Substitutions in a nanobody designed against a ribbon-helix-helix protein

The target was a ribbon-helix-helix domain-containing protein from Rhodospirillales, or possibly one domain of it. The site was a mostly helical surface, where hydrophobic side chains and glycines lay among glutamates and arginines.

Target sequence: MTTKRSIRIGGRSTSVALEPEFWRVLDGMAASAGKTLAALVREQAANTPDNLASRLRVAALEGGRHGLHA

Starting nanobody (VHH): QVQLVESGGGLVQAGGSLRLSCAASGFTVKYVIAAWYRQAPGKEREWVAAILVVLGYTRYADSVKGRFTISRDNAKNTVYLQMNSLKPEDTAVYYCNVFKFLRNGSPSIYWGQGTQVTVSA

Computed backbone of the complex, before any changes:
């Protein structure tokens, strides 16, 4: 089951659906890096791949590269 | 009190297999991302594989994809790394890592002590 969040990217509101467990990981990653969830999402979107939801799941699973523990 | 204990490392010839275990105590692994990292002498620690335990989503570093499998056994509160077709380049200390997501706040991050894997030519 996914939940949606709206995030402004490039002047548009973009709706992203992820499982709540992934949202919690991403919220924690953003907090650890001292940035907002929206800023974290925009960073992933700036890499311009298809399927932002899939990219965010990968980012959560690869978490160590996002400063969770330097 | 949370503890992670790795086991299963050792010396193996190239082409061989090992299975690493990471036993968790002090919490269940259900609401966590568990991962394996490795560090060879003189190199930076690198991510190897991860699993979102409750949903079973997995990811692997390109260098191990197709050879390594991460899995879990929730009854034993344990995460595994099955390593097949081992190469000398896989020689490293392997660390278990757990990211426990919180309801509101900073994540809890735990590391094991590491287990040595040595692959001889």
């Amino acid at each position: 089951m996914t939940t949606k969040r709206s995030i402004r990217i490039g002047g548009r509101s973009t709706s992203v659906a992820l499982e709540p467990e992934f949202w919690r990981v991403l919220d924690g990653m953003a907090a650890s890096a001292g940035k907002t969830l929206a800023a974290l999402v925009r960073e992933q979107a700036a890499n311009t791949p298809d399927n932002l939801a899939s990219r965010l799941r990968v980012a959560a699973l690869e978490g160590g590269r996002h400063g969770l523990h330097a | 009190q949370v503890q992670l204990v790795e086991s299963g490392g050792g010396l193996v010839q190239a082409g061989g297999s090992l299975r690493l275990s990471c036993a968790a105590s002090g919490f269940t692994v259900k609401y966590v991302i568990a991962a394996w990292y490795r560090q060879a002498p003189g190199k930076e620690r690198e991510w190897v594989a991860a699993i979102l335990v409750v949903l079973g989503y997995t990811r692997y570093a390109d260098s191990v994809k197709g050879r390594f499998t991460i899995s879990r056994d929730n009854a034993k509160n344990t995460v595994y790394l099955q390593m097949n077709s081992l190469k000398p380049e896989d020689t490293a200390v392997y660390y278990c890592n757990v990211f426990k997501f919180l309801r509101n706040g900073s994540p809890s991050i735990y590391w094991g002590q590491g287990t040595q894997v040595t692959v001889s030519a």

Residues are numbered sequentially along each chain, not by an antibody scheme. Initially, the binder's CDR2 covered target E19, E21, F22, R57, V58 and L61, while CDR1 met target V25 and L61. CDR3 reached target R24, V25, L68 and H69, and framework residues Y37 and W47 touched target G64 and E62, respectively.

All structures and binding outcomes here were predicted, and none was measured experimentally. A script chose the substitutions and applied them to the baseline, the best design so far. They were carried forward only if the variant ranked higher.

Variant 1. Y57W changed a CDR2 tyrosine that hydrogen-bonded to target E19 and lay against F22 and R57; L102P changed a CDR3 leucine that grazed target R24. The variant ranked far higher and became the baseline. W57 gave up target E19 but kept F22 and R57 and reached L61, while P102 stayed peripheral. The larger ring may have covered the hydrophobic patch better, and proline may have stiffened CDR3, but their contributions were not separated.

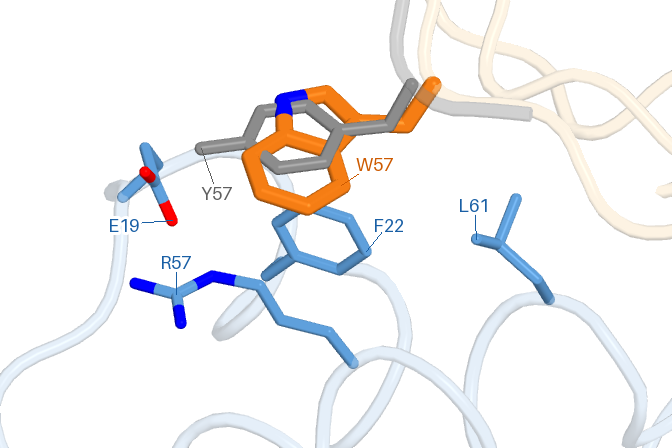
Y57W is shown with the old side chain in gray, the new one in orange, and target E19, F22, R57 and L61 in blue. These views use one predicted model apiece and draw its polar contacts as dashes; only those that persist from model to model count as bonds in the text.

Variant 2. I33T replaced a CDR1 contact with target V25, L61 and H69, and P107L replaced a CDR3 proline resting on target G28. The predicted effect was strongly negative. The binder could not be placed reliably, so the cause is uncertain; a polar hydroxyl beside hydrophobic residues and a looser CDR3 are both plausible.

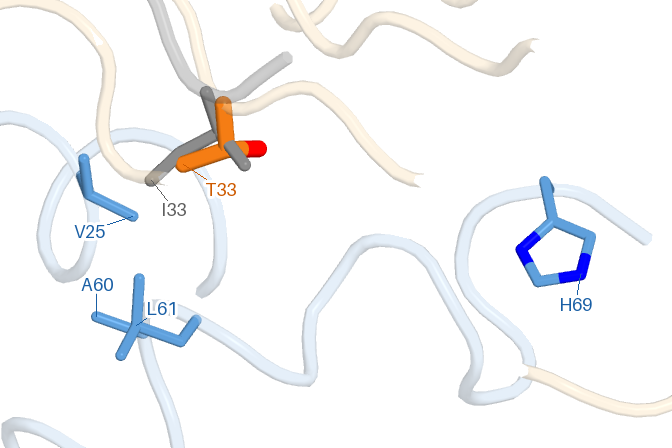
I33T is shown with target V25, A60, L61 and H69.

Variant 3. A50D altered a CDR2 alanine just within reach of target L61, and F99I a CDR3 ring that now lay against target G28 and H69. This pair ranked far lower, with no dependable model of the complex. Burying a carboxylate beside leucine could have been costly, as could shortening the side chain at binder position 99.

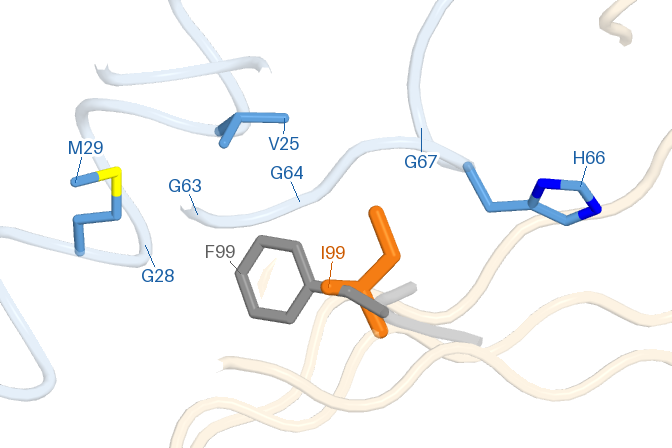
F99I is shown with target residues including V25, G28, G63 and G64.

Variant 4. Binder L52, in CDR2, contacted target F22, and binder P102 skimmed target R24. With L52M and P102R, the design ranked far lower, and its binding geometry was unresolved. Repulsion between the new arginine and target R24 is one possible reason, and a poorer fit of flexible methionine is another.

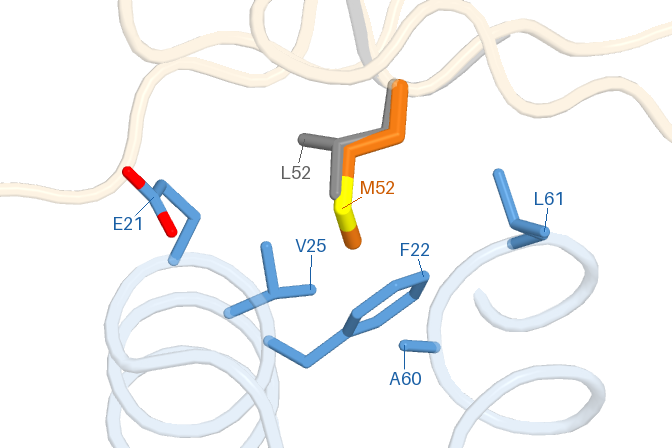
L52M is overlaid on the earlier design's pose, with target E21, F22, V25 and L61.

Variant 5. Y31L replaced a CDR1 tyrosine touching target R24, while F99Y added a hydroxyl to the ring against target G28 and H69. The predicted effect was negative. L31 touched target E21 and R24, and Y99 lay against target G64, L68 and H69. Binder I33 lost target H69, and binder F101 lost its packing against target R24. Accommodating the hydroxyl may have displaced the ring unfavorably.

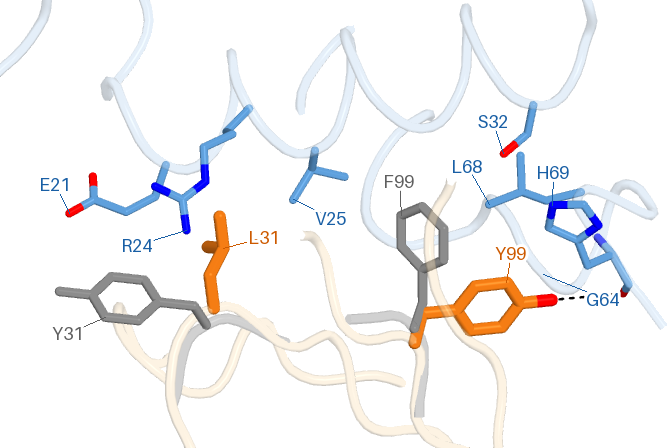
F99Y and Y31L are shown with target E21, R24, G64, L68 and H69.

Variant 6. Y31L was paired with F99R, again replacing the tyrosine at target R24 and the phenylalanine at target G28 and H69. The variant ranked higher, and both substitutions entered the baseline. L31 met target E21 and R24, and R99 met target G63. Binder F101 gained target G28, binder S106 hydrogen-bonded to the backbone of target S32, and binder R103 was no longer close to the like-charged target R24. Since variant 5 shared Y31L, arginine was preferred to tyrosine at position 99, perhaps because it let CDR3 settle differently.

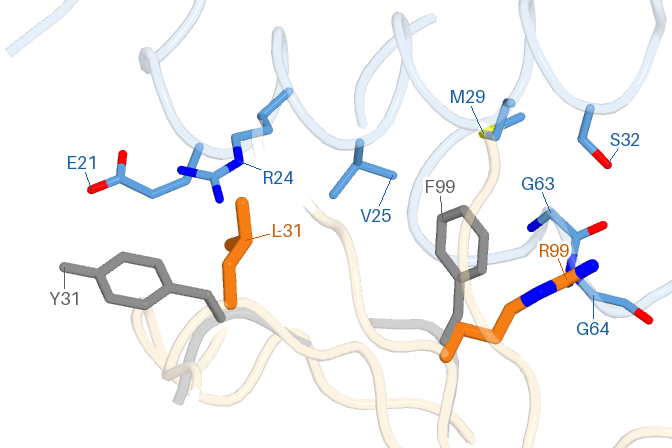
F99R and Y31L are shown with target E21, R24, S32, G63 and G64.

Variant 7. F101L changed a CDR3 residue that covered target V25 and G28 and hydrogen-bonded through its backbone to target R24; P107H changed the proline on target G28. A large negative effect was predicted. L101 touched target R24 and V25, and H107 touched target G28 and M29, but the hydrogen bonds from binder positions 101, 102 and 106 disappeared. The flat ring, the rigid proline or both probably helped seat the loop.

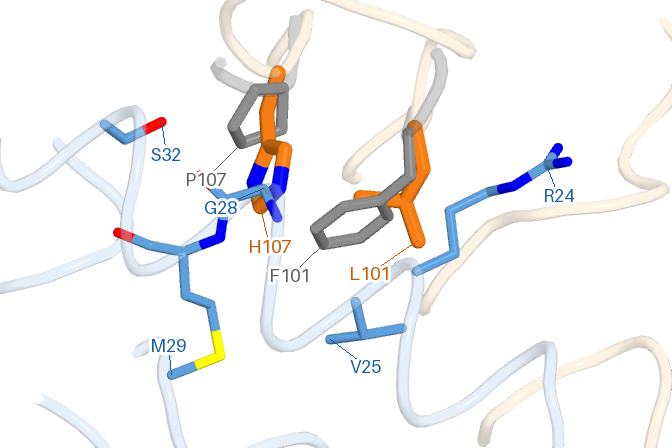
F101L and P107H are shown with target R24, V25, G28, M29 and S32.

Variant 8. L52M and L55K replaced CDR2 leucines, the former against target F22 and the latter against target E19, E21 and F22. The design ranked lower. M52 kept target F22 and added E21. K55 formed a salt bridge with target E21 but left E19 and F22, and binder V54 lost target E21. An exposed ion pair may not have repaid the lost hydrophobic cover.

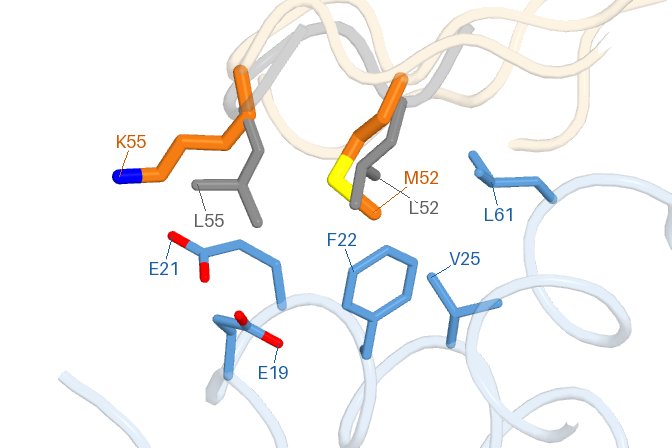
L52M and L55K are shown with target E19, E21, F22, V25 and L61.

Variant 9. L55Y enlarged the residue spanning target E19, E21 and F22, and W57M removed the indole lying on target F22, R57 and L61. Together they had a strongly negative predicted effect, and no trustworthy arrangement emerged. Crowding by tyrosine or loss of the broad tryptophan face could have disrupted the fit around target F22.

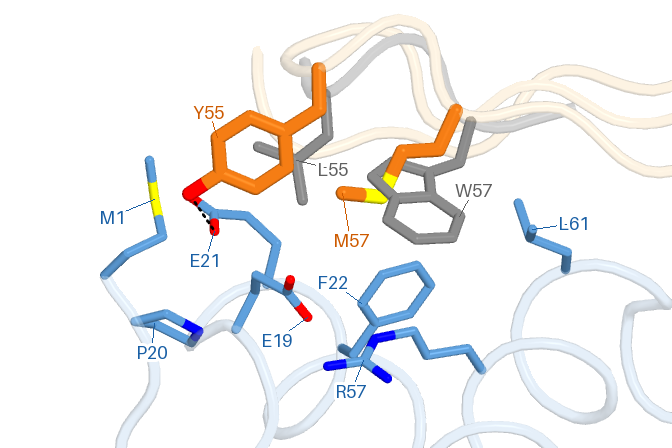
L55Y and W57M are shown with target E19, E21, F22, R57 and L61.

Variant 10. W57E and F101Y altered the binder rings covering target F22, R57 and L61, and target V25 and G28, respectively. The variant ranked far lower. E57 still touched target F22 and L61, and Y101 kept the ring contacts but not the backbone hydrogen bond to target R24. The binder shifted, separating its Y37 from target G64. A carboxylate on a hydrophobic patch was a likely liability, although the added hydroxyl may also have mattered.

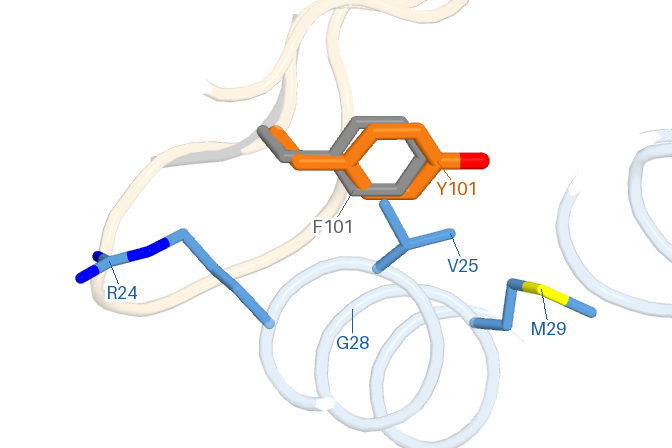
F101Y is shown with target R24, V25, G28 and M29.

Variant 11. L55I changed the branching of the side chain at target E19, E21 and F22, and F101L removed the ring over target V25 and G28. The predicted effect was large and negative. I55 retained its partners, whereas L101 kept only target V25, and binder Y37 lost target G64. As in variant 7, loss of the ring was suspect, though isoleucine could not be cleared.

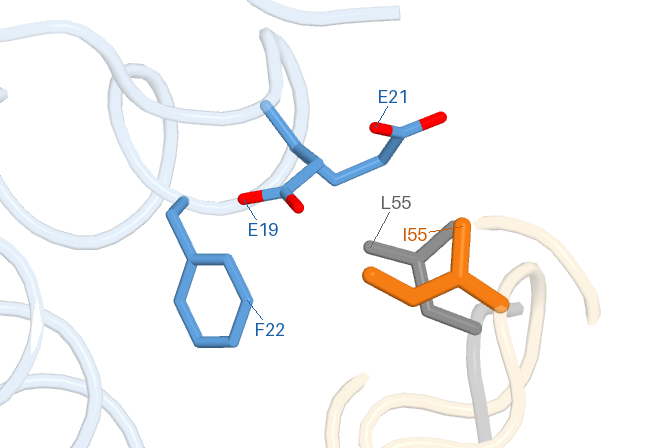
L55I is shown with target E19, E21 and F22.

Variant 12. F101M and P102Y replaced neighbors whose backbones both hydrogen-bonded to target R24, the first also covering target V25 and G28. This design ranked far below the baseline. M101 touched only target V25, Y102 made no persistent contact, and binder S106 left target S32. The disturbance therefore seemed to spread along CDR3.

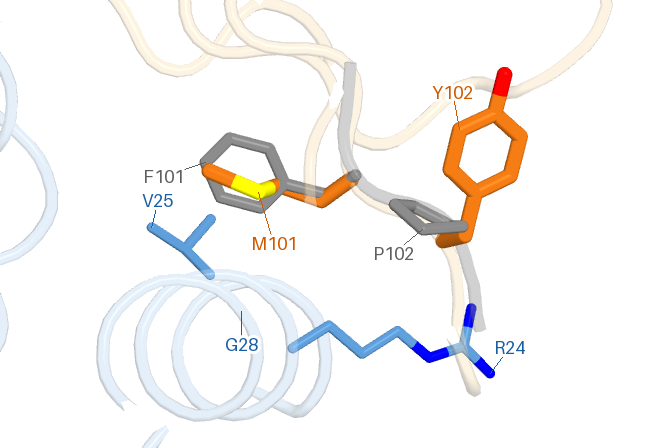
F101M and P102Y are shown with target R24, V25 and G28.

Variant 13. In CDR2, I51H altered a residue with marginal contact to target L61. R59Y removed an arginine that lay along target V58 and L61 and formed a salt bridge with target E62. The predicted effect was strongly negative, leaving the binder's position uncertain. Tyrosine cannot replace the charge pairing, and histidine may have unsettled the nanobody's own packing.

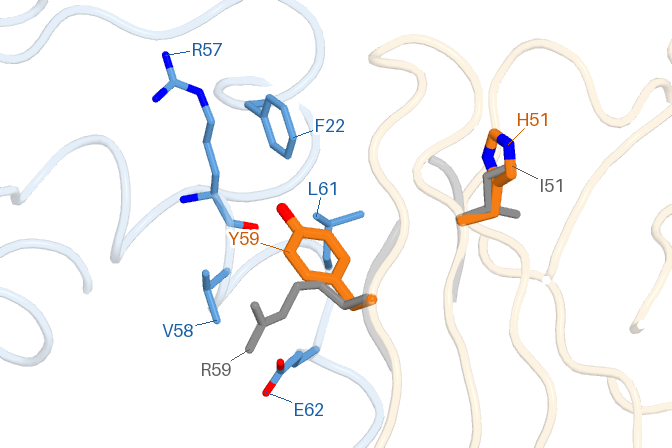
R59Y and I51H are overlaid on the earlier design's pose, with target V58, L61 and E62.

Variant 14. L55I, at target E19, E21 and F22, was combined with R99V, which replaced the arginine touching target G63. The pair ranked far lower. I55 again kept its partners, while V99 met target L68 instead. Binder W57 lost target L61, and binder S106 lost its hydrogen bond to target S32. Valine may have undone the CDR3 arrangement, or isoleucine's branching may have strained CDR2.

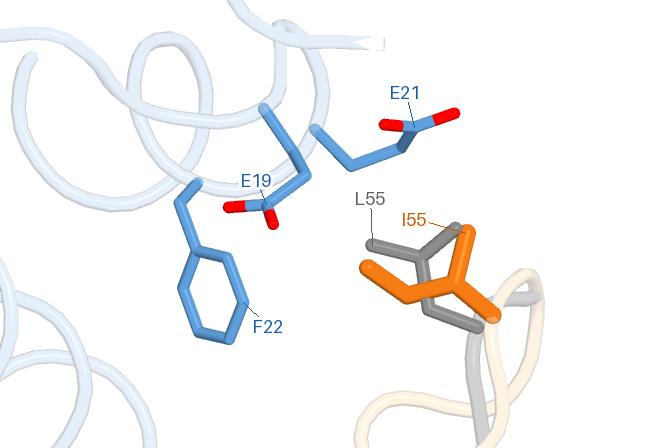
L55I is shown beside target E19, E21 and F22.

Variant 15. L31S shortened the side chain against target E21 and R24, and P102D replaced the proline whose backbone hydrogen-bonded to target R24. The ranking was essentially unchanged, and the baseline was retained. S31 had no lasting contact, D102 only brushed target R24, and binder F101 gained packing against that arginine. Both positions appeared fairly tolerant, although opposing effects could have cancelled.

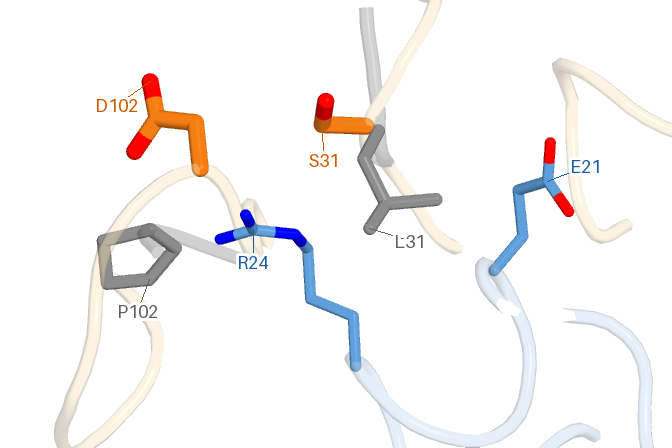
L31S and P102D are shown with target E21 and R24.

Variant 16. L31N put an amide where leucine touched target E21 and R24, and L52W put an indole where leucine touched target F22. The variant ranked far lower and yielded no reliable complex. Given the apparent tolerance at binder position 31, overcrowding by W52 was the likelier explanation.

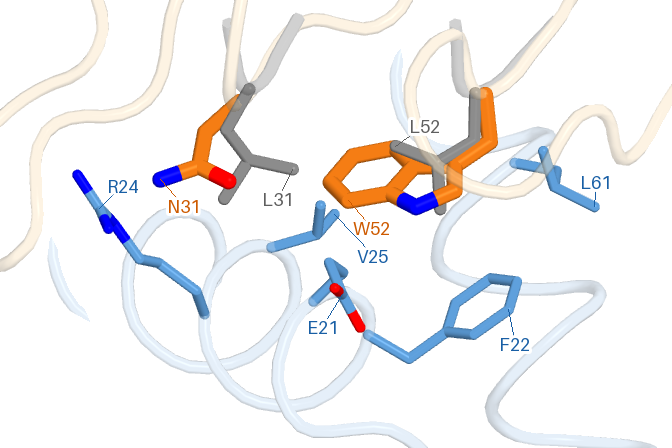
L52W and L31N are overlaid on the earlier design's pose, with target E21, F22, R24 and L61.

Variant 17. R59Y removed the salt bridge partner of target E62, while F101W enlarged the ring over target V25 and G28. A strongly negative effect was predicted, and the binding mode could not be established. Lost charge pairing, excess bulk against the helix or both may have been responsible.

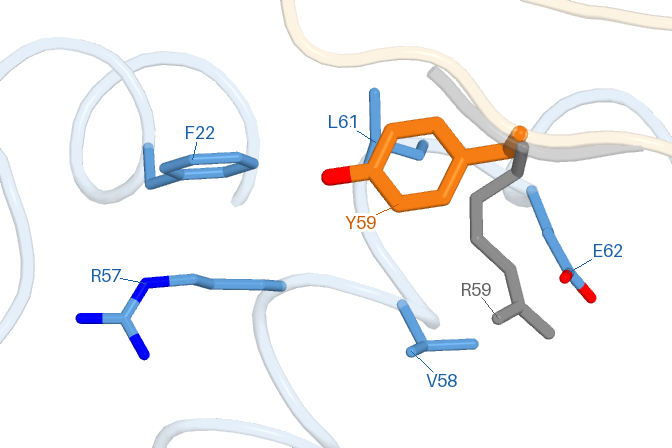
R59Y is overlaid on the earlier design's pose, with target V58, L61 and E62.

Variant 18. T58A trimmed a CDR2 residue that scarcely reached target L61, and S106A removed the hydroxyl bonded to the backbone of target S32. The predicted effect was about neutral, so neither was kept. A58 remained marginal, A106 touched target S32 without the hydrogen bond, and binder Y37 lost its packing against target G64. The serine's bond probably contributed little, perhaps because water can replace such bonds at an interface edge.

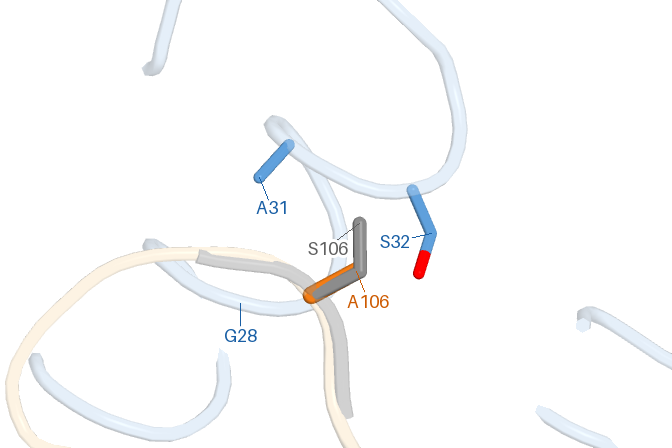
S106A is shown with target G28, A31 and S32.

Variant 19. L31P replaced the leucine at target E21 and R24, and L52S the leucine at target F22. The design ranked far lower, with no convincing placement on the target. Small, polar serine would cover a phenyl ring poorly, and proline may also have distorted CDR1.

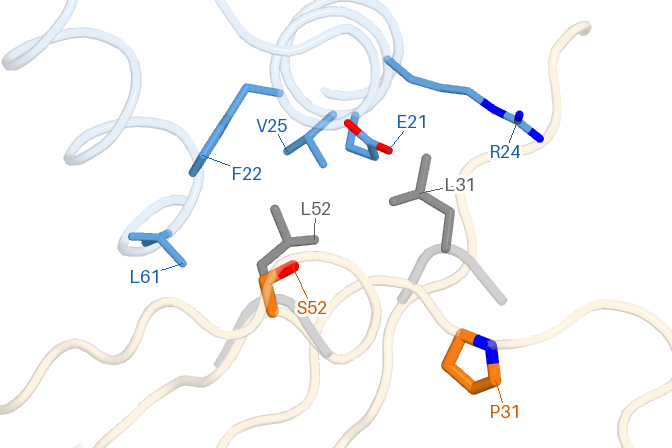
L52S and L31P are overlaid on the earlier design's pose, with target E21, F22, R24 and L61.

The best design overall was variant 6, carrying Y31L, Y57W, F99R and L102P. It ranked far higher than the starting nanobody, and its interface was predicted with confidence.

Final sequence: QVQLVESGGGLVQAGGSLRLSCAASGFTVKLVIAAWYRQAPGKEREWVAAILVVLGWTRYADSVKGRFTISRDNAKNTVYLQMNSLKPEDTAVYYCNVRKFPRNGSPSIYWGQGTQVTVSA

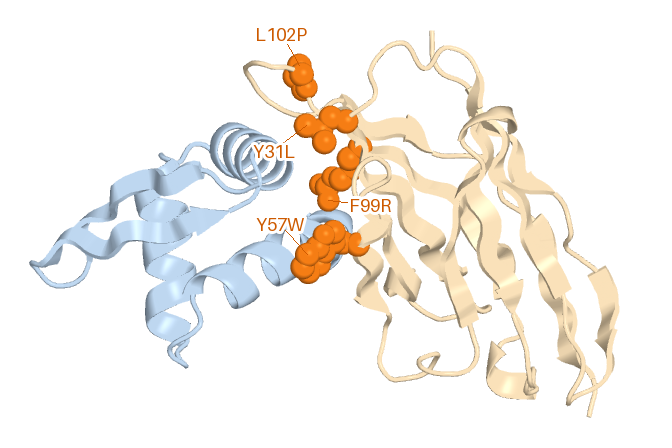
The final complex is shown with the target in pale blue, the binder in pale orange and the side chains that differ from the start as orange spheres.

The predictions favored close hydrophobic cover of target F22, V25 and L61, although substitutions always came in pairs, so most single-position preferences are inferred. In CDR2, this meant leucines at 52 and 55, a broad aromatic at 57, and an arginine at 59 that could lie along target V58 and L61 while pairing with E62. Binder I33 covered target V25, and framework Y37 and W47 extended the interface to target E62, G64 and R65.

In CDR3, the favored combination was arginine at 99, phenylalanine at 101 across target V25 and G28, and prolines at 102 and 107, with the loop backbone hydrogen-bonded to target R24. Binder positions 31, 58, 102 and 106 looked more permissive, accepting serine, alanine, aspartate and alanine, respectively. The predictions argued against polar or charged replacements at binder positions 33, 50, 52, 55 and 57, against resizing L52 or F101, and against giving up R59. Even conservative exchanges in this core appeared only in lower-ranking variants.